# An antibody Fv against EspC, one interface position at a time

The starting design is an antibody Fv that lies across the helices of EspC, an excreted virulence factor (type VII ESX diderm) from Pseudonocardiaceae, or possibly one domain of it. All structures and binding effects here are a prediction model's estimates, not measurements.

Target: MSLEQLHQLLATVRGGLDDARAHASRARGLLEESRRAIVEVQAQAQPWLPPQLAQAFDQLDVNTGKLAGADDLLNRYEARL

Starting design: VH: EVQLVESGGGLVKPGGSLRLSCAASGFTFSLDSMHWVRQAPGKGLEWVSSIRPYIGRAYYADSVKGRFTISRDNSGNSLFLQMNSLRVEDTAVYYCARYSSLEWLLPSGGSPANWGQGTLVTVSS VL: QSVLTQTPSASGTPGQRVTISCSGSRSKIGFYPIYWFQQFPGAAPQLLIYRDNNRPSGVPARFSGSKSDTSASLAISGLRSEDEAHYYCAAGGWSGSSFVFGGGTKVTVL

Predicted starting complex, target first:
Amino acid sequence: MSLEQLHQLLATVRGGLDDARAHASRARGLLEESRRAIVEVQAQAQPWLPPQLAQAFDQLDVNTGKLAGADDLLNRYEARL
Amino acid sequence: EVQLVESGGGLVKPGGSLRLSCAASGFTFSLDSMHWVRQAPGKGLEWVSSIRPYIGRAYYADSVKGRFTISRDNSGNSLFLQMNSLRVEDTAVYYCARYSSLEWLLPSGGSPANWGQGTLVTVSS
Amino acid sequence: QSVLTQTPSASGTPGQRVTISCSGSRSKIGFYPIYWFQQFPGAAPQLLIYRDNNRPSGVPARFSGSKSDTSASLAISGLRSEDEAHYYCAAGGWSGSSFVFGGGTKVTVL
């Protein structure tokens, strides 16, 4: 594999990480919309939220951390080239 | 109007323990994440710990992991920080802070994040 | 061990535009929402900007935020003497797992 071919492969991988980050951002927006909708249908002064919603936000935060970690590793590898 | 009032600060020797409390009012406490943030004299802000809404999964800065425990009492609208094995470098004003999970329902002039006025912890021989 | 870097100070005269920067890696800034806090001497911090560029009700329109993958900026247009304070950027979620503050920028109004 040439250095040029390696750079092309790494650019493809980075594109994938960017797509995954964009997907995670959209997913967070949908969770926030769901939270709003759940509260609005209750029409109460002190609405409740399902615990599963908090768990979903938590899992999304974990996934975002994994994507950030992968981005760091890729950056460190590219800096060695 | 959101109010957060910290208490439990004071002078303690190294190796000692303190328990901080934060009394909350003016919002639905169980829906919000709660935080402890500290500021050493003349220094910047340092995040210490967070606890998520409801079930309350907790997170800690590396500098306090294993020594500090955050907890919440949703029925009593209270946040706590148990601080064990205190060190001189833990000396700071400790702030209680919240972030609204329902930011789109904020009243006119409201803020999605609020801070208490802080409680001073001094760790000194 | 601030993973977010702010210049320690900035200054301007009344009416000027002052910009405060907050820089870091893409994994620290690009992947996380950015917040800005204002702190007056002897007082608790107050939220100024949340989720990169949103202003809470009651924060004057002369404060604005922006973000790229490796940096965030707070701009103060029409600087006033009451804007003299420390300003902190922060990354992470108030609803999230970990959170980090920048070192802070003291803004002086000349």

H: and L: mark the Fv's heavy and light chains, numbered sequentially along each chain, and unprefixed residues belong to the target. CDR-L1 sits over a helical patch that includes D18, R21, A68 and D71. CDR-H2 lies against D58 and D61, CDR-H3 against R35, R36 and V39, and CDR-H1 reaches the loop carrying P47 and L49. Each trial modifies the incumbent, meaning the best design so far.

## CDR-L1 and CDR-L2

Trial 1 is L:R26->F. This CDR-L1 arginine forms salt bridges with D18 and D71, though it also lies near the positive R14 and R21. Benchmarked against the incumbent, the variant ranks lower for predicted binding. It has no reliable pose to inspect, but phenylalanine cannot pair with the aspartates, which probably costs more than relieving the repulsion gains.

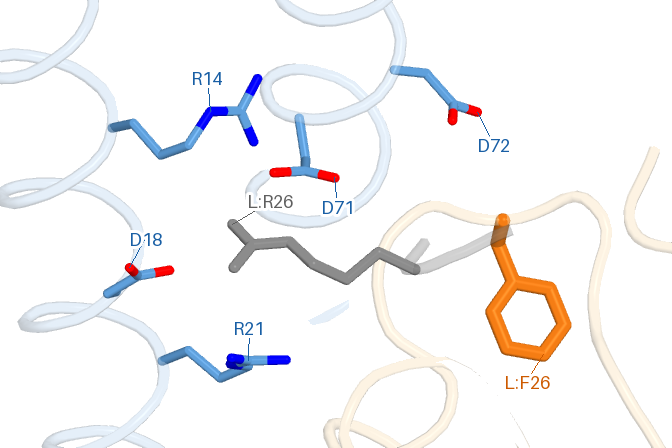
L:R26->F near R14, D18, R21, D71 and D72, overlaid on the earlier pose, with the old side chain gray, the new one orange and target residues blue. Only one of the repeated predictions is pictured each time, with dashes for its possible hydrogen bonds; a bond that most other predictions lack is treated as absent in the text.

Trial 2 combines L:R26->M with L:R51->I, which removes the CDR-L2 arginine that pairs with E32. Predicted binding deteriorates versus the incumbent. The model cannot place this variant with confidence. Both replacements trade salt bridges for hydrophobic side chains, so the blame cannot be divided.

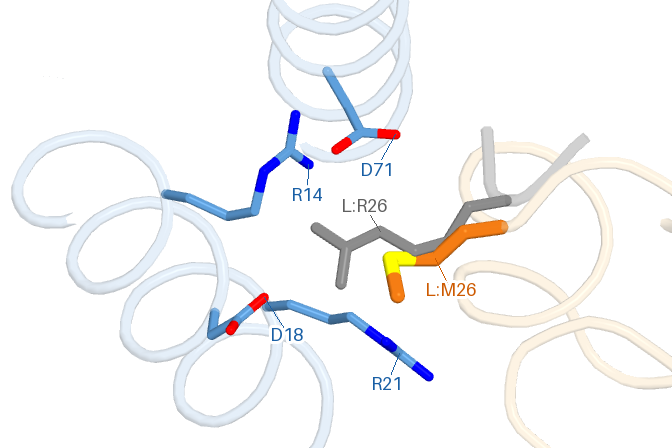
L:R26->M with R14, D18, R21 and D71.

Trial 3 is L:F31->P. The CDR-L1 phenyl ring rests against R21, L67, A68 and D71. It seems that proline here is unfavorable to predicted binding. The pose is uncertain, but proline offers much less surface and restricts the backbone, and either could hurt.

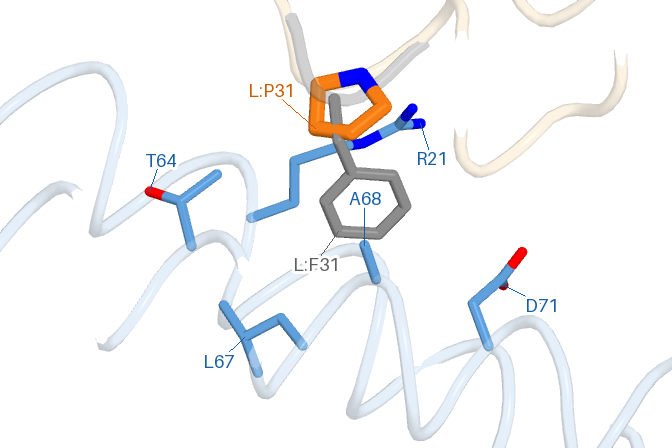
L:F31->P overlaid on the earlier pose, beside R21, T64, L67, A68 and D71.

## CDR-H3 and CDR-L1

Trial 4 is H:L102->F, at a CDR-H3 leucine that leans on R35. Under this variant, interaction with the target is expected to be favored, and it becomes the incumbent. The phenylalanine contacts V39, P47 and L49, so the larger side chain apparently reaches nonpolar surface where helix meets loop.

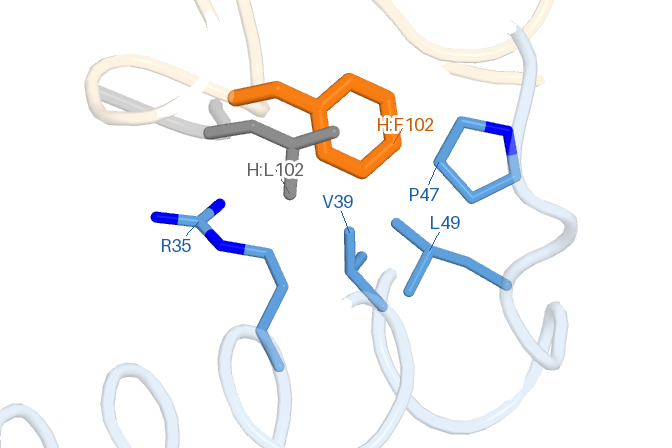
H:L102->F with R35, V39, P47 and L49.

Trial 5 is L:R26->V, again at the arginine bridging D18 and D71. Benchmarked against the incumbent, it ranks far lower for predicted binding. No dependable pose emerges. Valine is short and uncharged, and lost charge pairing is a plausible thread through all the replacements here.

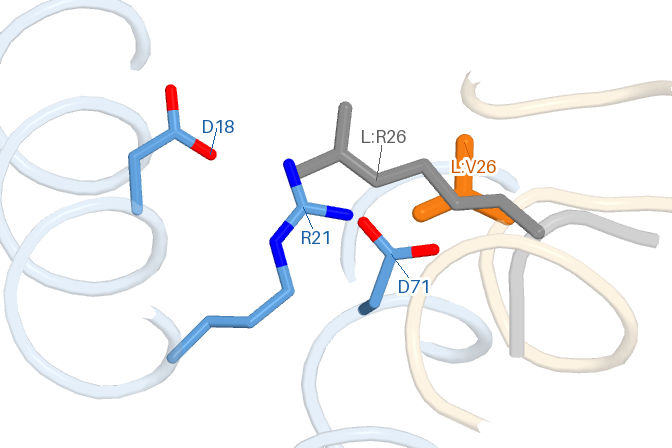
L:R26->V with D18, R21 and D71.

## CDR-H2

Trial 6 is H:R57->Y, at an arginine that only grazes D58 and V62. Computed binding deteriorates versus the incumbent. The pose is unresolved, and such faint original contacts do not explain the drop.

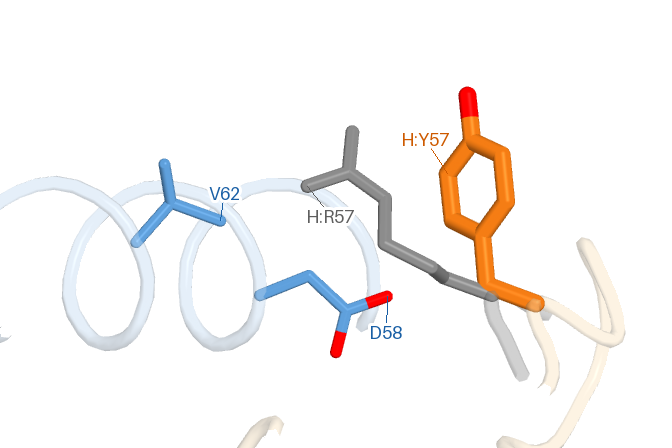
H:R57->Y beside D58 and V62.

Trial 7 puts another side chain at that same position, H:R57->I. This replacement seems about inconsequential for predicted binding, so the incumbent stays. Isoleucine makes no consistent target contact, and H:L31 loses touch with L49. The arginine's charge looks dispensable, which suggests that tyrosine's trouble comes from its own bulk or shape.

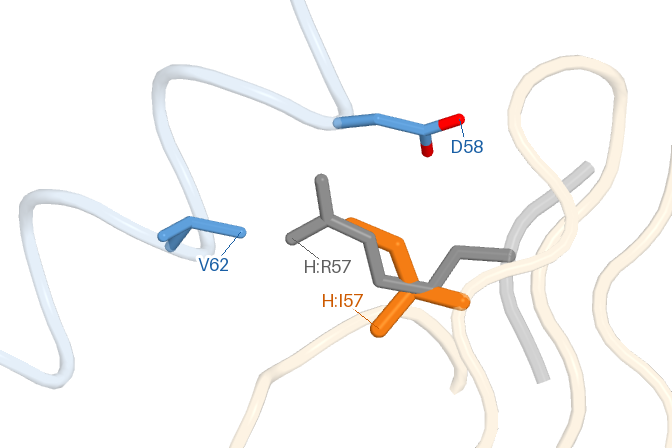
H:R57->I beside D58 and V62.

## The light chain loops and CDR-H2

Trial 8 pairs L:G30->E with L:Y32->R in CDR-L1. The glycine's backbone hydrogen-bonds to R21, and the tyrosine lies against T64. Under this variant, interaction with the target is predicted to be disfavored. There is no trustworthy pose. The loop may need glycine's flexibility or tyrosine's ring, but this trial cannot say which.

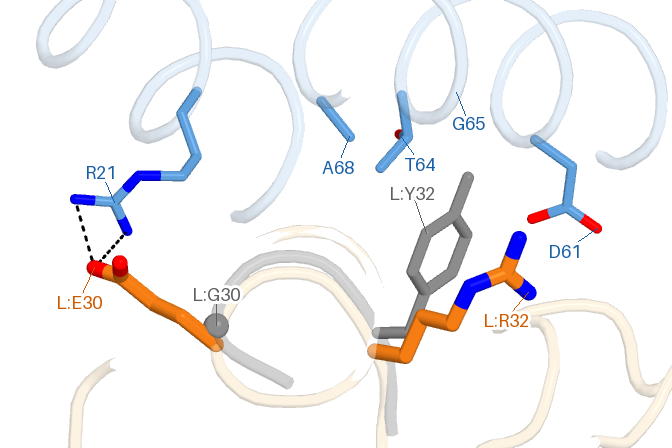
L:G30->E and L:Y32->R with R21, D61, T64, G65 and A68.

Trial 9 combines H:I55->T and L:W94->Y. The CDR-H2 isoleucine has no persistent target contact, while the CDR-L3 tryptophan rests on R28. Benchmarked against the incumbent, the pair ranks higher for predicted binding, and both are carried forward. Threonine touches D58 and hydrogen-bonds to it, tyrosine keeps the R28 contact, and H:L31 recovers its starting contact with P47. A hydroxyl suits an aspartate neighbor, but neither replacement is tested alone, so neither can claim the gain.

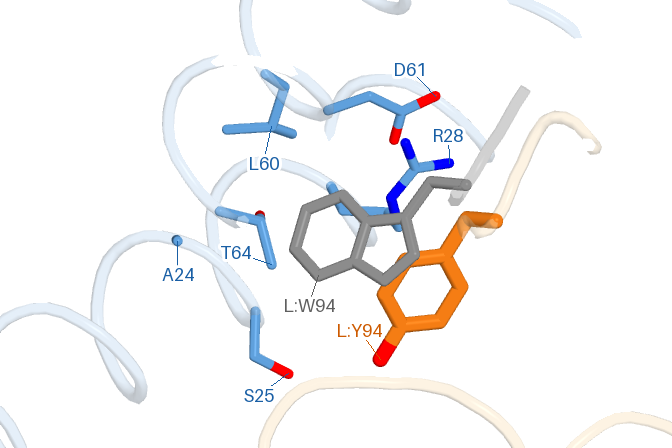
L:W94->Y among A24, S25, R28, L60, D61 and T64.

## CDR-L1 along the helices

Trial 10 is L:F31->H, changing the ring that sits on R21, L67, A68 and D71. Predicted binding deteriorates sharply versus the incumbent. Placement is uncertain. Histidine is flat but smaller and more polar, so aromatic character alone seems insufficient.

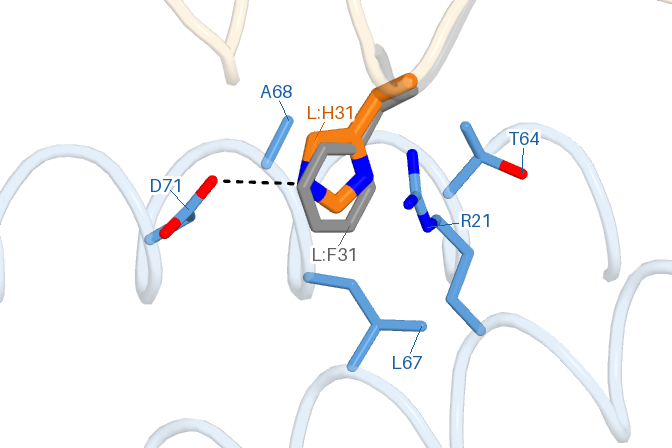
L:F31->H with R21, T64, L67, A68 and D71.

Trial 11 is L:F31->Q, on the same patch. It seems that glutamine is strongly unfavorable to predicted binding. Again the model settles on no firm pose. A flexible amide is probably a poor cover for L67, A68 and the aliphatic stem of R21.

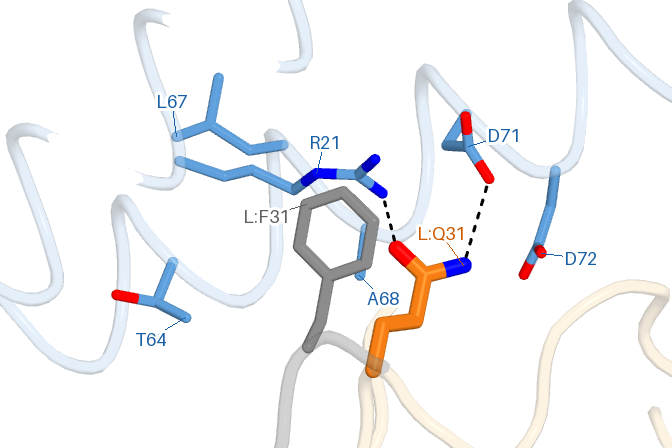
L:F31->Q with R21, T64, L67, A68, D71 and D72.

Trial 12 is L:S27->L. The serine sits against A68, and in the starting design it also hydrogen-bonds to D72. Under this variant, interaction is expected to be heavily disfavored. With no secure pose, the cause is a guess: leucine may crowd the helix and put a hydrophobic group next to an acid.

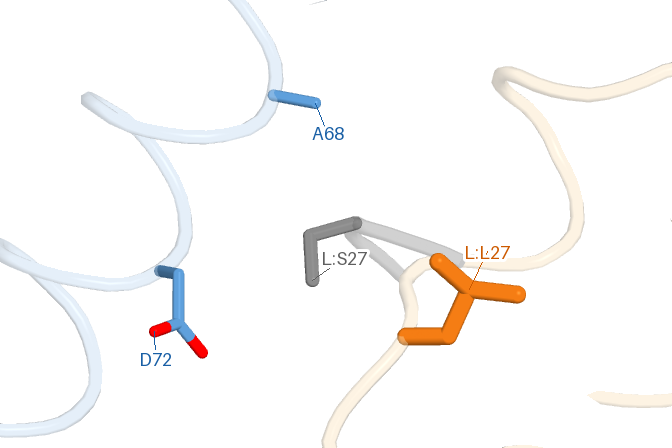
L:S27->L overlaid on the earlier pose, beside A68 and D72.

Trial 13 is L:P33->D, at a proline with no lasting target contact. Benchmarked against the incumbent, the variant ranks far higher for predicted binding and takes its place. The aspartate forms a salt bridge with R28, the likeliest source of the gain, although removing proline may also relax the loop.

Contacts shift elsewhere too. H:Y54 gains a hydrogen bond to the P47 backbone, L:S27 contacts D72, and L:Y32 contacts A68. Meanwhile H:R52 loses its D58 contact and D61 salt bridge, and H:F102 leaves L49.

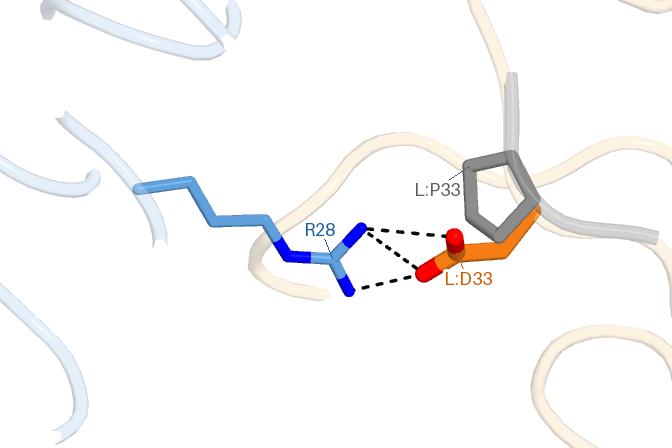
L:P33->D with R28.

Trial 14 is L:F31->I, with the phenyl ring still on R21, L67, A68 and D71. Computed binding deteriorates steeply versus the incumbent. Isoleucine touches R21, T64 and A68 but misses L67 and D71. The hydrogen bonds from L:G30 to R21 and from H:Y54 to P47 disappear, though H:F102 regains L49. Taken with proline, histidine and glutamine, this suggests that the site needs a broad, flat, nonpolar side chain.

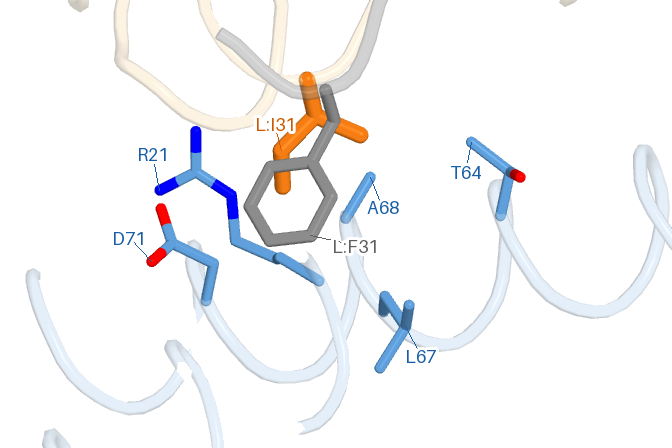
L:F31->I with R21, T64, L67, A68 and D71.

## CDR-L3 and CDR-H3

Trial 15 is L:G93->D, at a CDR-L3 glycine that just brushes D61. It seems that aspartate here is favorable to predicted binding, and it joins the incumbent. The new side chain lies against D61, which puts like charges together, and H:R52 now sits near the similarly charged R35. L:R26 gains contact with R14, and L:Y94 with A24. The local chemistry does not explain the improvement, though replacing glycine may steady the loop.

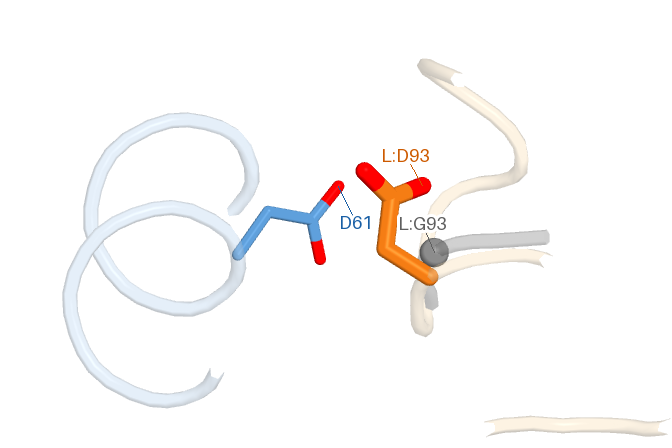
L:G93->D beside D61.

Trial 16 is H:F102->L, restoring the original residue where phenylalanine now touches R35 and V39. Under this variant, interaction is predicted to be disfavored, so phenylalanine stays. Leucine keeps only R35. Elsewhere, L:R26 loses its close contact with R14, and H:R52 no longer lies near R35. As in trial 4, reaching V39 appears to be what the ring contributes.

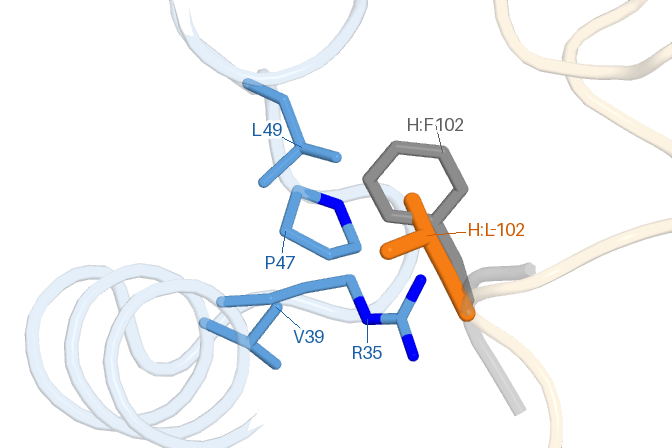
H:F102->L with R35, V39, P47 and L49, the earlier binder overlaid on the new pose.

## The whole interface

The best design is the one from trial 15, carrying H:I55->T, H:L102->F, L:P33->D, L:G93->D and L:W94->Y. Its predicted binding ranks far above that of the start, and its interface is modelled with confidence.

Final design: VH: EVQLVESGGGLVKPGGSLRLSCAASGFTFSLDSMHWVRQAPGKGLEWVSSIRPYTGRAYYADSVKGRFTISRDNSGNSLFLQMNSLRVEDTAVYYCARYSSFEWLLPSGGSPANWGQGTLVTVSS VL: QSVLTQTPSASGTPGQRVTISCSGSRSKIGFYDIYWFQQFPGAAPQLLIYRDNNRPSGVPARFSGSKSDTSASLAISGLRSEDEAHYYCAAGDYSGSSFVFGGGTKVTVL

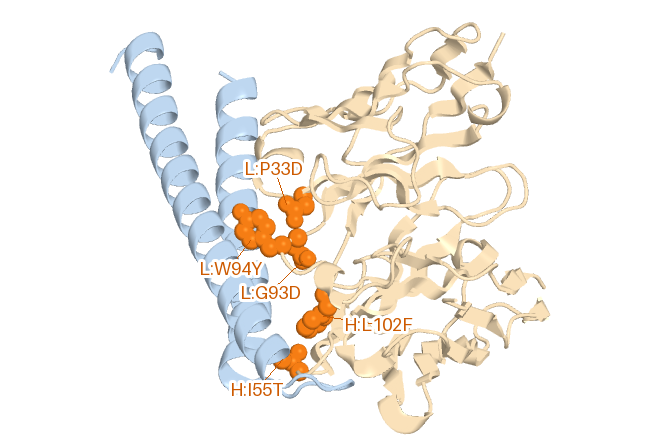
The final complex, with the target pale blue, the binder pale orange and side chains that differ from the start shown as orange spheres.

The predictions favor an interface anchored by CDR-L1. They call for arginine at L:26 to pair with D18 and D71, a small polar residue at L:27 beside A68 and D72, and phenylalanine at L:31 over R21, L67 and A68. Aspartate at L:33, facing R28, gives the standout predicted gain. On the heavy chain, phenylalanine at H:102 is preferred to leucine next to R35 and V39.

Threonine at H:55, bonding to D58, and tyrosine at L:94, spanning A24, R28, L60 and T64, are supported only as a pair. Aspartate at L:93 is favored despite neighboring D61, so a nearby like charge need not rule out a replacement. H:57 accepts isoleucine but fares worse with tyrosine.

The predictions argue against hydrophobic replacements at L:26 or L:27, and against smaller, branched or polar substitutes for L:F31. They also suggest leaving L:G30, L:Y32 and L:R51 alone, though these are only changed in combinations. Overall, they favor complementary charges at the target's D18, D71 and R28, with phenyl rings on the nonpolar patches around L67 and V39.